# Designing a minibinder for bacterial shikimate kinase

The target was bacterial shikimate kinase: MKNIVLTGFMGTGKTEVGKELAQIRGLKLIDLDTEIEKSEKMTINEIFKQFGEQKFRDIESEMIEKLSRERNVIISTGGGAVLKQQNMDILKKTGIVICFMATPETILQRTGNSDNRPLLMVDNPLEKIRELLEFRRPFYEKADLMIDTEDKTPRQIAEEIIDQIRNSKL

The starting minibinder was: SDELLRELERLAREYGGMSLEEFARRFFNIVEKNPEKIAVFMFLELLERAFEHPGFTVEGAYEMLKGIYERYRQ

All structures, and every verdict on whether a change strengthened, weakened or maintained binding, came from computation rather than measurement.

## 1. V40L

V40, in the binder's third helix, only grazed the target's K128 and E131. Replacing it with leucine came out ahead in the prediction, and the variant became the parent sequence.

L40 lightly touched the target's E131 and L132, while binder F51 gained a contact with target G11. The longer side chain may have settled the helix more comfortably, though such faint contacts explain little.

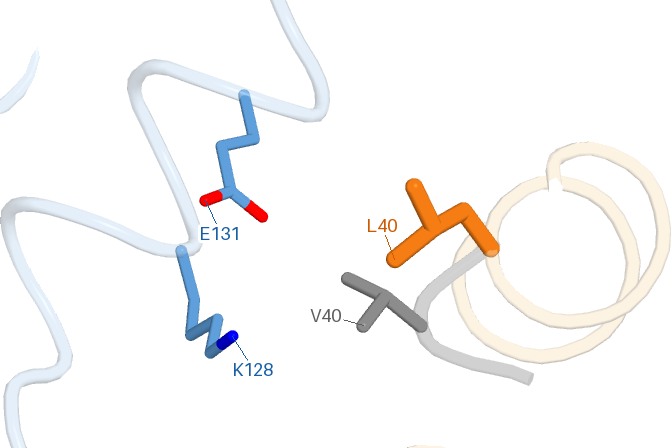
V40L near target K128 and E131, with the old side chain in gray, the new one in orange and target residues in blue. In every panel, a dashed line is a polar contact in that particular model; some don't hold up in repeat predictions, and the text doesn't count them.

## 2. L44M, E45Q and G67A

Binder L44 rested against the target's F9, L132 and R136, and its neighbor E45 formed salt bridges with R57 and R136. G67, in the fourth helix, just brushed target E53. Together, the three changes were expected to reduce affinity sharply.

No reliable binding arrangement emerged. Glutamine lacks the charge that paired with the target's arginines, which is a plausible cause, but the other changes may have contributed.

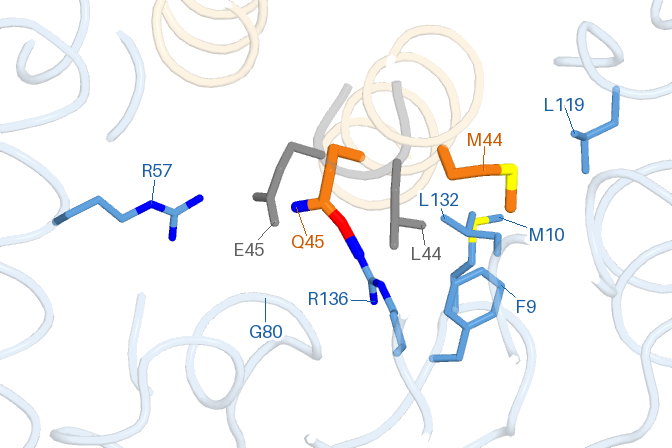
L44M and E45Q, with target F9, R57, L132 and R136.

## 3. E45W

This variant changed only E45, the binder's salt-bridge partner for target R57 and R136. Tryptophan fell far behind the parent sequence in the prediction.

The binder could not be placed with confidence. A bulky, neutral ring probably made a poor substitute for a carboxylate beside positively charged side chains, consistent with the previous variant's loss of the same charge.

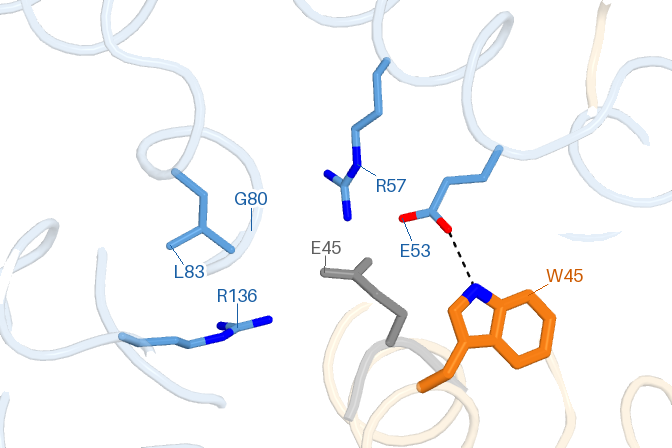
E45W, with target R57 and R136 among the surrounding residues.

## 4. R49K and F56E

Binder R49 made a salt bridge with target D33 and lay against the target's F56, close to the like-charged R57. The binder's own F56, in the loop after the third helix, nestled against target I44, N45 and F48. Predicted binding was much weaker with both replaced.

The modelled complex was too uncertain to interpret. Lysine kept the positive charge, whereas glutamate put a charge against a largely hydrophobic patch. That made F56E the likelier cause, although neither change was tested alone.

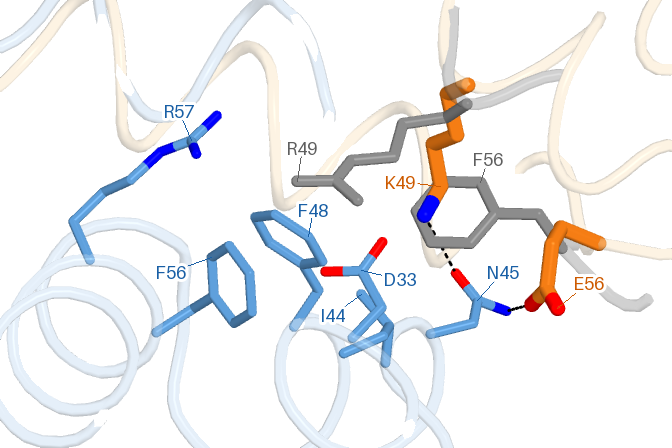
R49K and F56E, with target D33, I44, N45, F48, F56 and R57.

## 5. F28I, F51A and F56Y

Three binder phenylalanines changed at once. F28, in the second helix, touched target V122 and K128; F51, in the third, touched M10, G11 and T111; and F56 touched I44, N45 and F48. The combination came out far behind in the prediction.

It yielded no dependable model of the complex. Two rings had been removed and another had gained a hydroxyl, so this variant alone could not show which mattered.

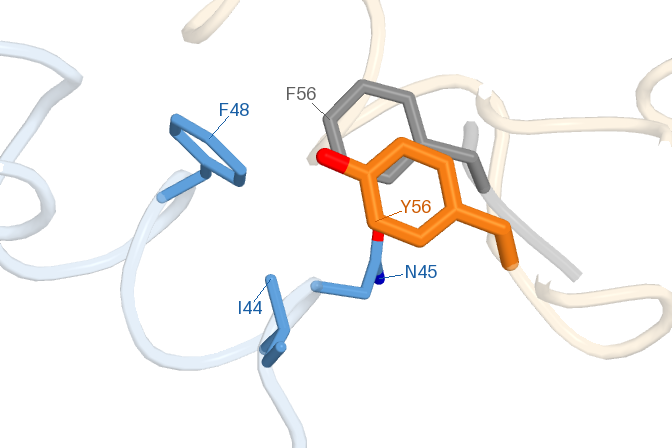
F56Y, with target I44, N45 and F48.

## 6. E48D and E59R

Binder E48 lay against target M10 and formed a salt bridge with R136, while E59, in the fourth helix, contacted target K49. Shortening the first and reversing the charge of the second was expected to cause a large drop in affinity.

The binder's position became uncertain. Aspartate may have been too short to reach the same partners, and arginine may have been repelled by the target's lysine.

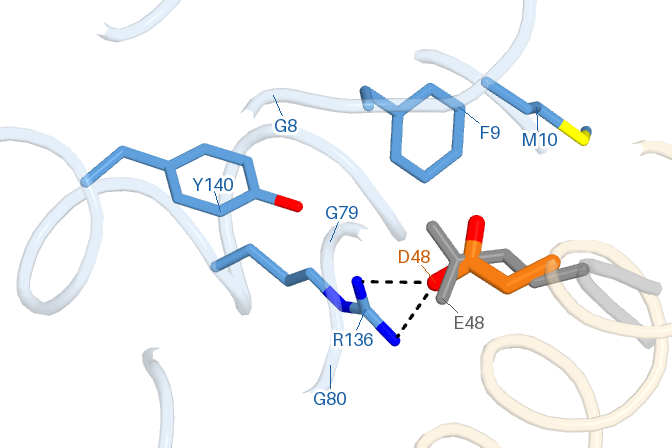
E48D, with target residues including F9, M10 and R136.

## 7. F56K

The binder's F56, whose ring lay against target I44, N45 and F48, was replaced with lysine. In the prediction, this change left the variant well behind the parent sequence, by a large margin.

K56 kept only a glancing contact with target N45. Nearby, binder T57 lost its hydrogen bond and packing with N45, and H53 lost its packing against target D33. Binder E21 gained a contact with target N116, evidently too little to compensate. The ring seemed to anchor the whole loop in a way that a flexible, charged chain could not.

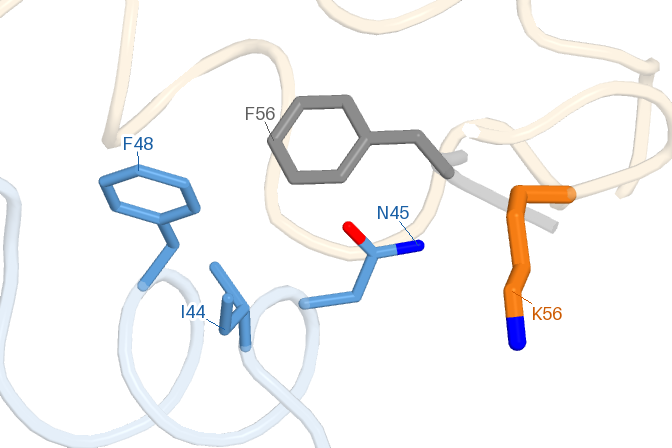
F56K, with target I44, N45 and F48.

## 8. F51A

Here the only change was at binder F51, which covered target M10, G11 and T111. Computed affinity dropped steeply with alanine.

No trustworthy complex was found. A methyl group presumably left empty most of the space that the ring had filled. This change could by itself have accounted for the result of variant 5.

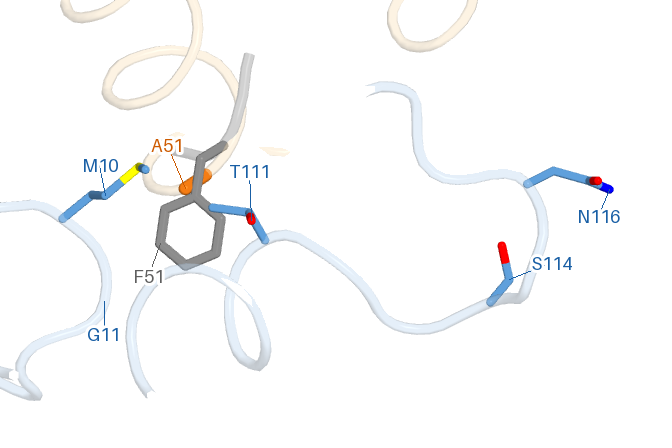
F51A, with target residues including M10, G11 and T111.

## 9. F28W and F56I

Binder F28, beside target V122 and K128, became tryptophan, and F56, beside I44, N45 and F48, became isoleucine. The pair came out behind in the prediction.

W28 kept the same partners. I56 still touched target N45 and F48 but no longer reached I44, and binder F51 lost its contact with target G11. Isoleucine may have preserved the hydrophobic character without matching the ring's shape, though a cost from tryptophan could not be excluded.

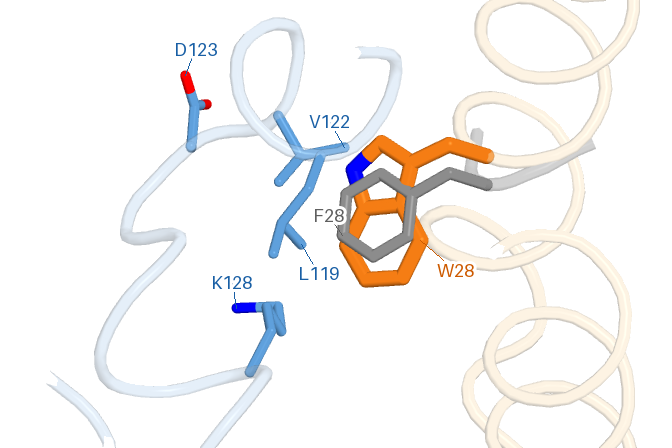
F28W, with target L119, V122, D123 and K128.

## 10. F56Y

This variant added just a hydroxyl to binder F56, the ring against target I44, N45 and F48. Its predicted affinity was far lower than that of the parent sequence.

The calculation could not settle on a convincing bound structure. The site may have had no room, or no hydrogen-bond partner, for a polar tip. Aromatic character alone was apparently not enough.

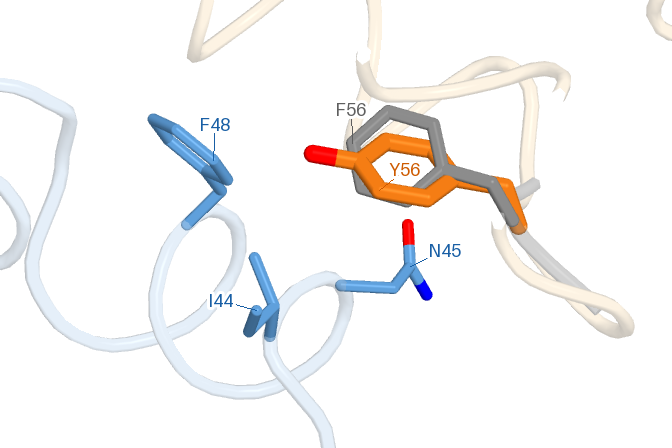
F56Y, with target I44, N45 and F48.

## 11. E21R and G60E

E21, in the binder's second helix, leaned on target P118. G60, in the fourth, sat lightly against target N45, F48 and K49. Changing both was expected to weaken binding greatly.

There was no credible arrangement to inspect. Glycine lets a helix approach a surface closely, so a glutamate at position 60 may have crowded the target, but the pair did not isolate that effect.

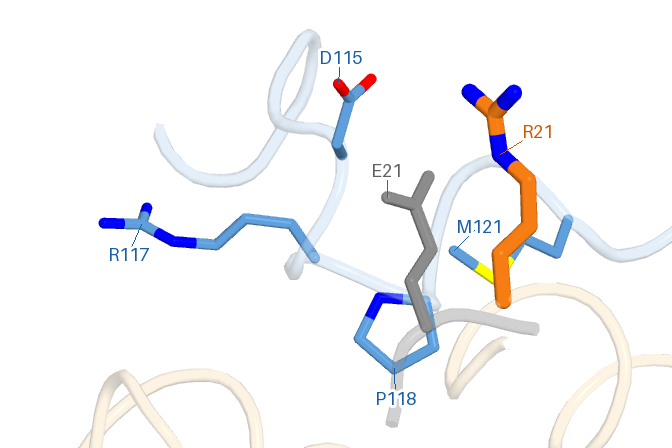
E21R, with target D115, R117, P118 and M121.

## 12. F28Y and F51Y

Two binder phenylalanines became tyrosines: F28, which touched target V122 and K128, and F51, which touched M10, G11 and T111. These changes were expected to enhance affinity, and both entered the parent sequence.

Each ring kept its partners, and Y51 also reached target S114. Binder L40 now sat more firmly against target E131 and L132. Both sites had polar groups nearby, which may have accommodated hydroxyls while the rings preserved the packing. The gain could not be assigned to either tyrosine.

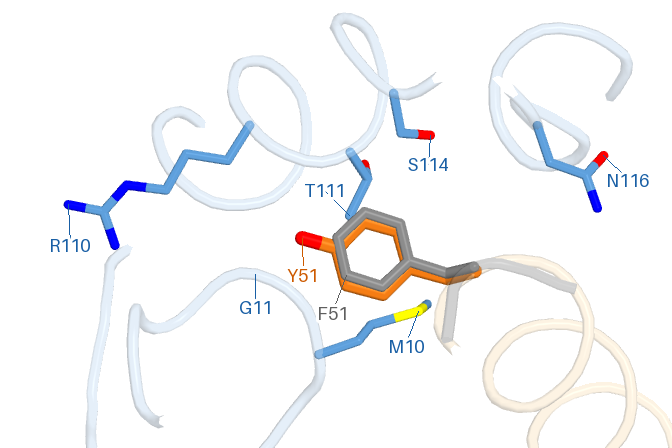
F51Y, with target residues including M10, G11, T111 and S114.

## 13. L44D and E48H

In the earlier models, binder L44 contacted target F9, L132 and R136, while E48, one helical turn along, touched M10 and paired with R136. The double change came out ahead in the prediction and was carried forward.

D44 formed a salt bridge with target R136 and lay against L132 and F135. H48 contacted target F9 and M10, hydrogen bonding to R136 and the M10 backbone. Binder Y28 and E52 gained hydrogen bonds to the target backbone at D123 and G79, respectively. Meanwhile, binder E45 lost its bridge to R136, and Y51 its contact with G11.

The changes looked complementary: aspartate took over the pairing with R136, apparently freeing position 48 for a ring that could both pack and hydrogen bond.

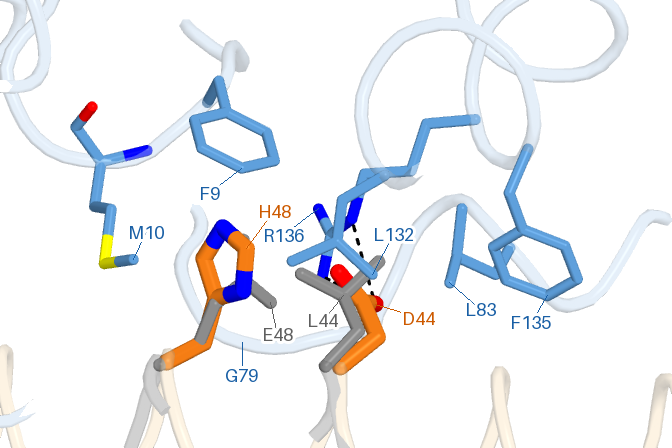
L44D and E48H, with target F9, M10, L132, F135 and R136.

## 14. E21R and F41I

In the new parent sequence, binder E21 hydrogen bonded to the backbone of target R117, and F41, in the third helix, touched target L83 and F135. Predicted affinity was essentially unchanged by the pair, so neither was kept.

R21 lay against target M121 instead, and I41 retained F135 but not L83. Both positions seemed tolerant, unless opposing effects canceled.

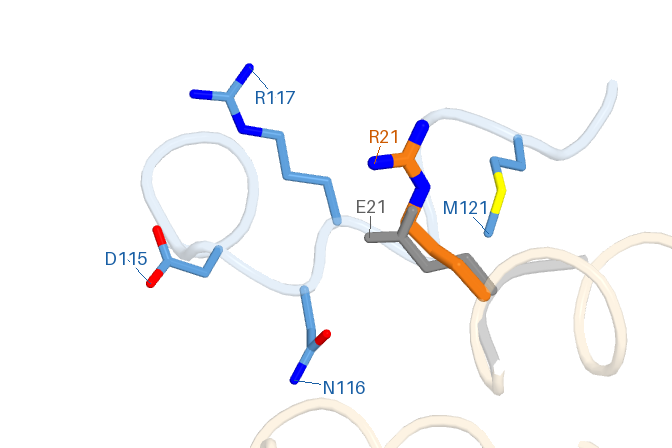
E21R, with target D115, N116, R117 and M121.

## 15. Y51F and R71Y

Binder Y51, against target M10 and T111, reverted to phenylalanine. R71, in the fourth helix, which formed a salt bridge with target E53 near the like-charged R57, became tyrosine. The prediction put this variant far behind.

F51 shifted to target N116 and P118, with a backbone hydrogen bond to N116, and Y71 merely skimmed Q54. Binder E52 lost its packing against target G78, while R49 gained a salt bridge with target E60. Because phenylalanine had served at position 51 earlier, the lost bridge to E53 was a reasonable suspect, though the missing hydroxyl might also have mattered.

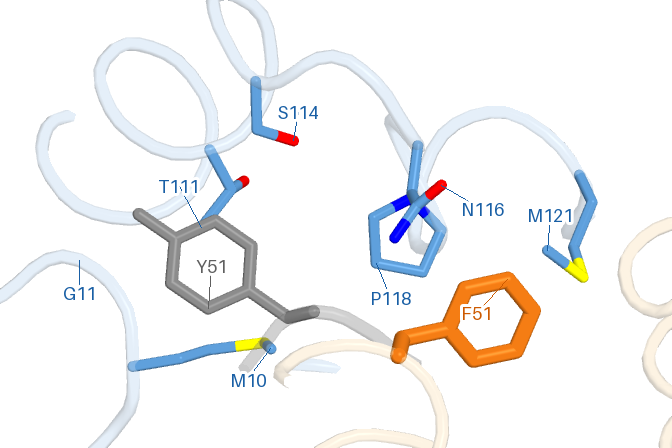
Y51F, with target residues including M10, T111, N116 and P118.

## 16. E21R and E36D

The change at binder E21, which hydrogen bonded to the target's R117 backbone, was now combined with one at E36, a loop residue with no consistent target contact. The variant came out about level in the prediction, and the parent sequence was retained.

R21 touched target M121 and hydrogen bonded to the D115 backbone, while binder Y28 lost its bond to D123. D36 also made no lasting contact. Arginine again seemed to trade one interaction for another, which pointed toward G60E as the problem in variant 11, albeit in a different parent sequence.

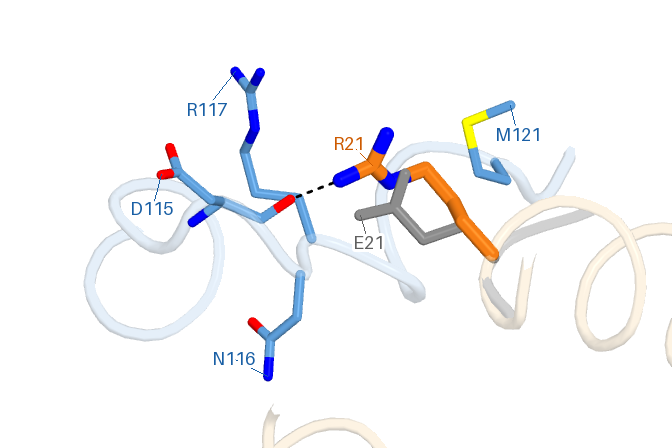
E21R, with target D115, N116, R117 and M121.

## 17. F41I, F43Y and I68L

Binder F41 contacted target L83 and F135, F43 contacted K128, and I68, in the fourth helix, contacted E53. Replacing all three was expected to enhance affinity, and this variant became the parent sequence.

I41 kept only target F135, L68 stayed against E53, and Y43 reached L132 as well as K128. Binder Y51 regained target G11, and Y28 moved its hydrogen bond from the D123 backbone to that of N124. The wider reach of Y43 may have helped, but no variant isolated it.

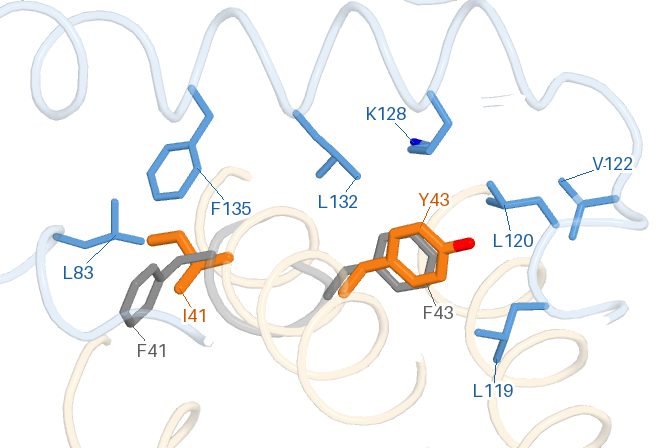
F43Y and F41I, with target residues including L83, K128, L132 and F135.

## What the predictions favor

Variant 17 was the best overall, with a confidently modelled interface and predicted binding far better than at the start. It carried F28Y, V40L, F41I, F43Y, L44D, E48H, F51Y and I68L.

Its sequence was: SDELLRELERLAREYGGMSLEEFARRFYNIVEKNPEKIALIMYDELLHRAYEHPGFTVEGAYEMLKGLYERYRQ

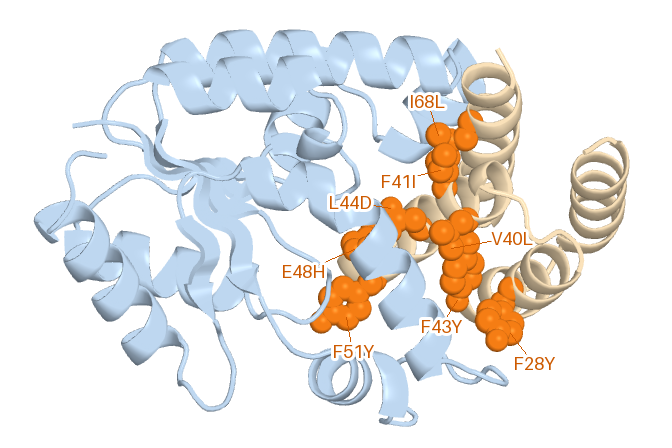
The whole final complex, with the target in pale blue, the binder in pale orange and side chains that differ from the start as orange spheres.

The predictions favored two aromatic anchors on the binder. Position 56 did best as phenylalanine against the target's patch around N45 and F48, where even tyrosine was disfavored. Position 51 needed a large ring over target M10, G11 and T111, and was tyrosine in the best design.

Between the anchors, the target's charged residues called for matching partners. Binder D44 and H48 were favored as a pair around target R136, alongside E45 for R57. The best design also kept binder R49 opposite target D33, R71 opposite E53, and E59 opposite K49, though none was changed alone. Along the edge, it used Y28 and Y43 near target K128, and aliphatic L40 and I41 against target F135. Position 21 appeared to accept either charge.

The predictions argued most directly against replacing binder F56, shrinking position 51 to alanine, or putting tryptophan at 45. More tentatively, they advised against shortening position 48 to aspartate, removing the charge at 71, or adding bulk at G60.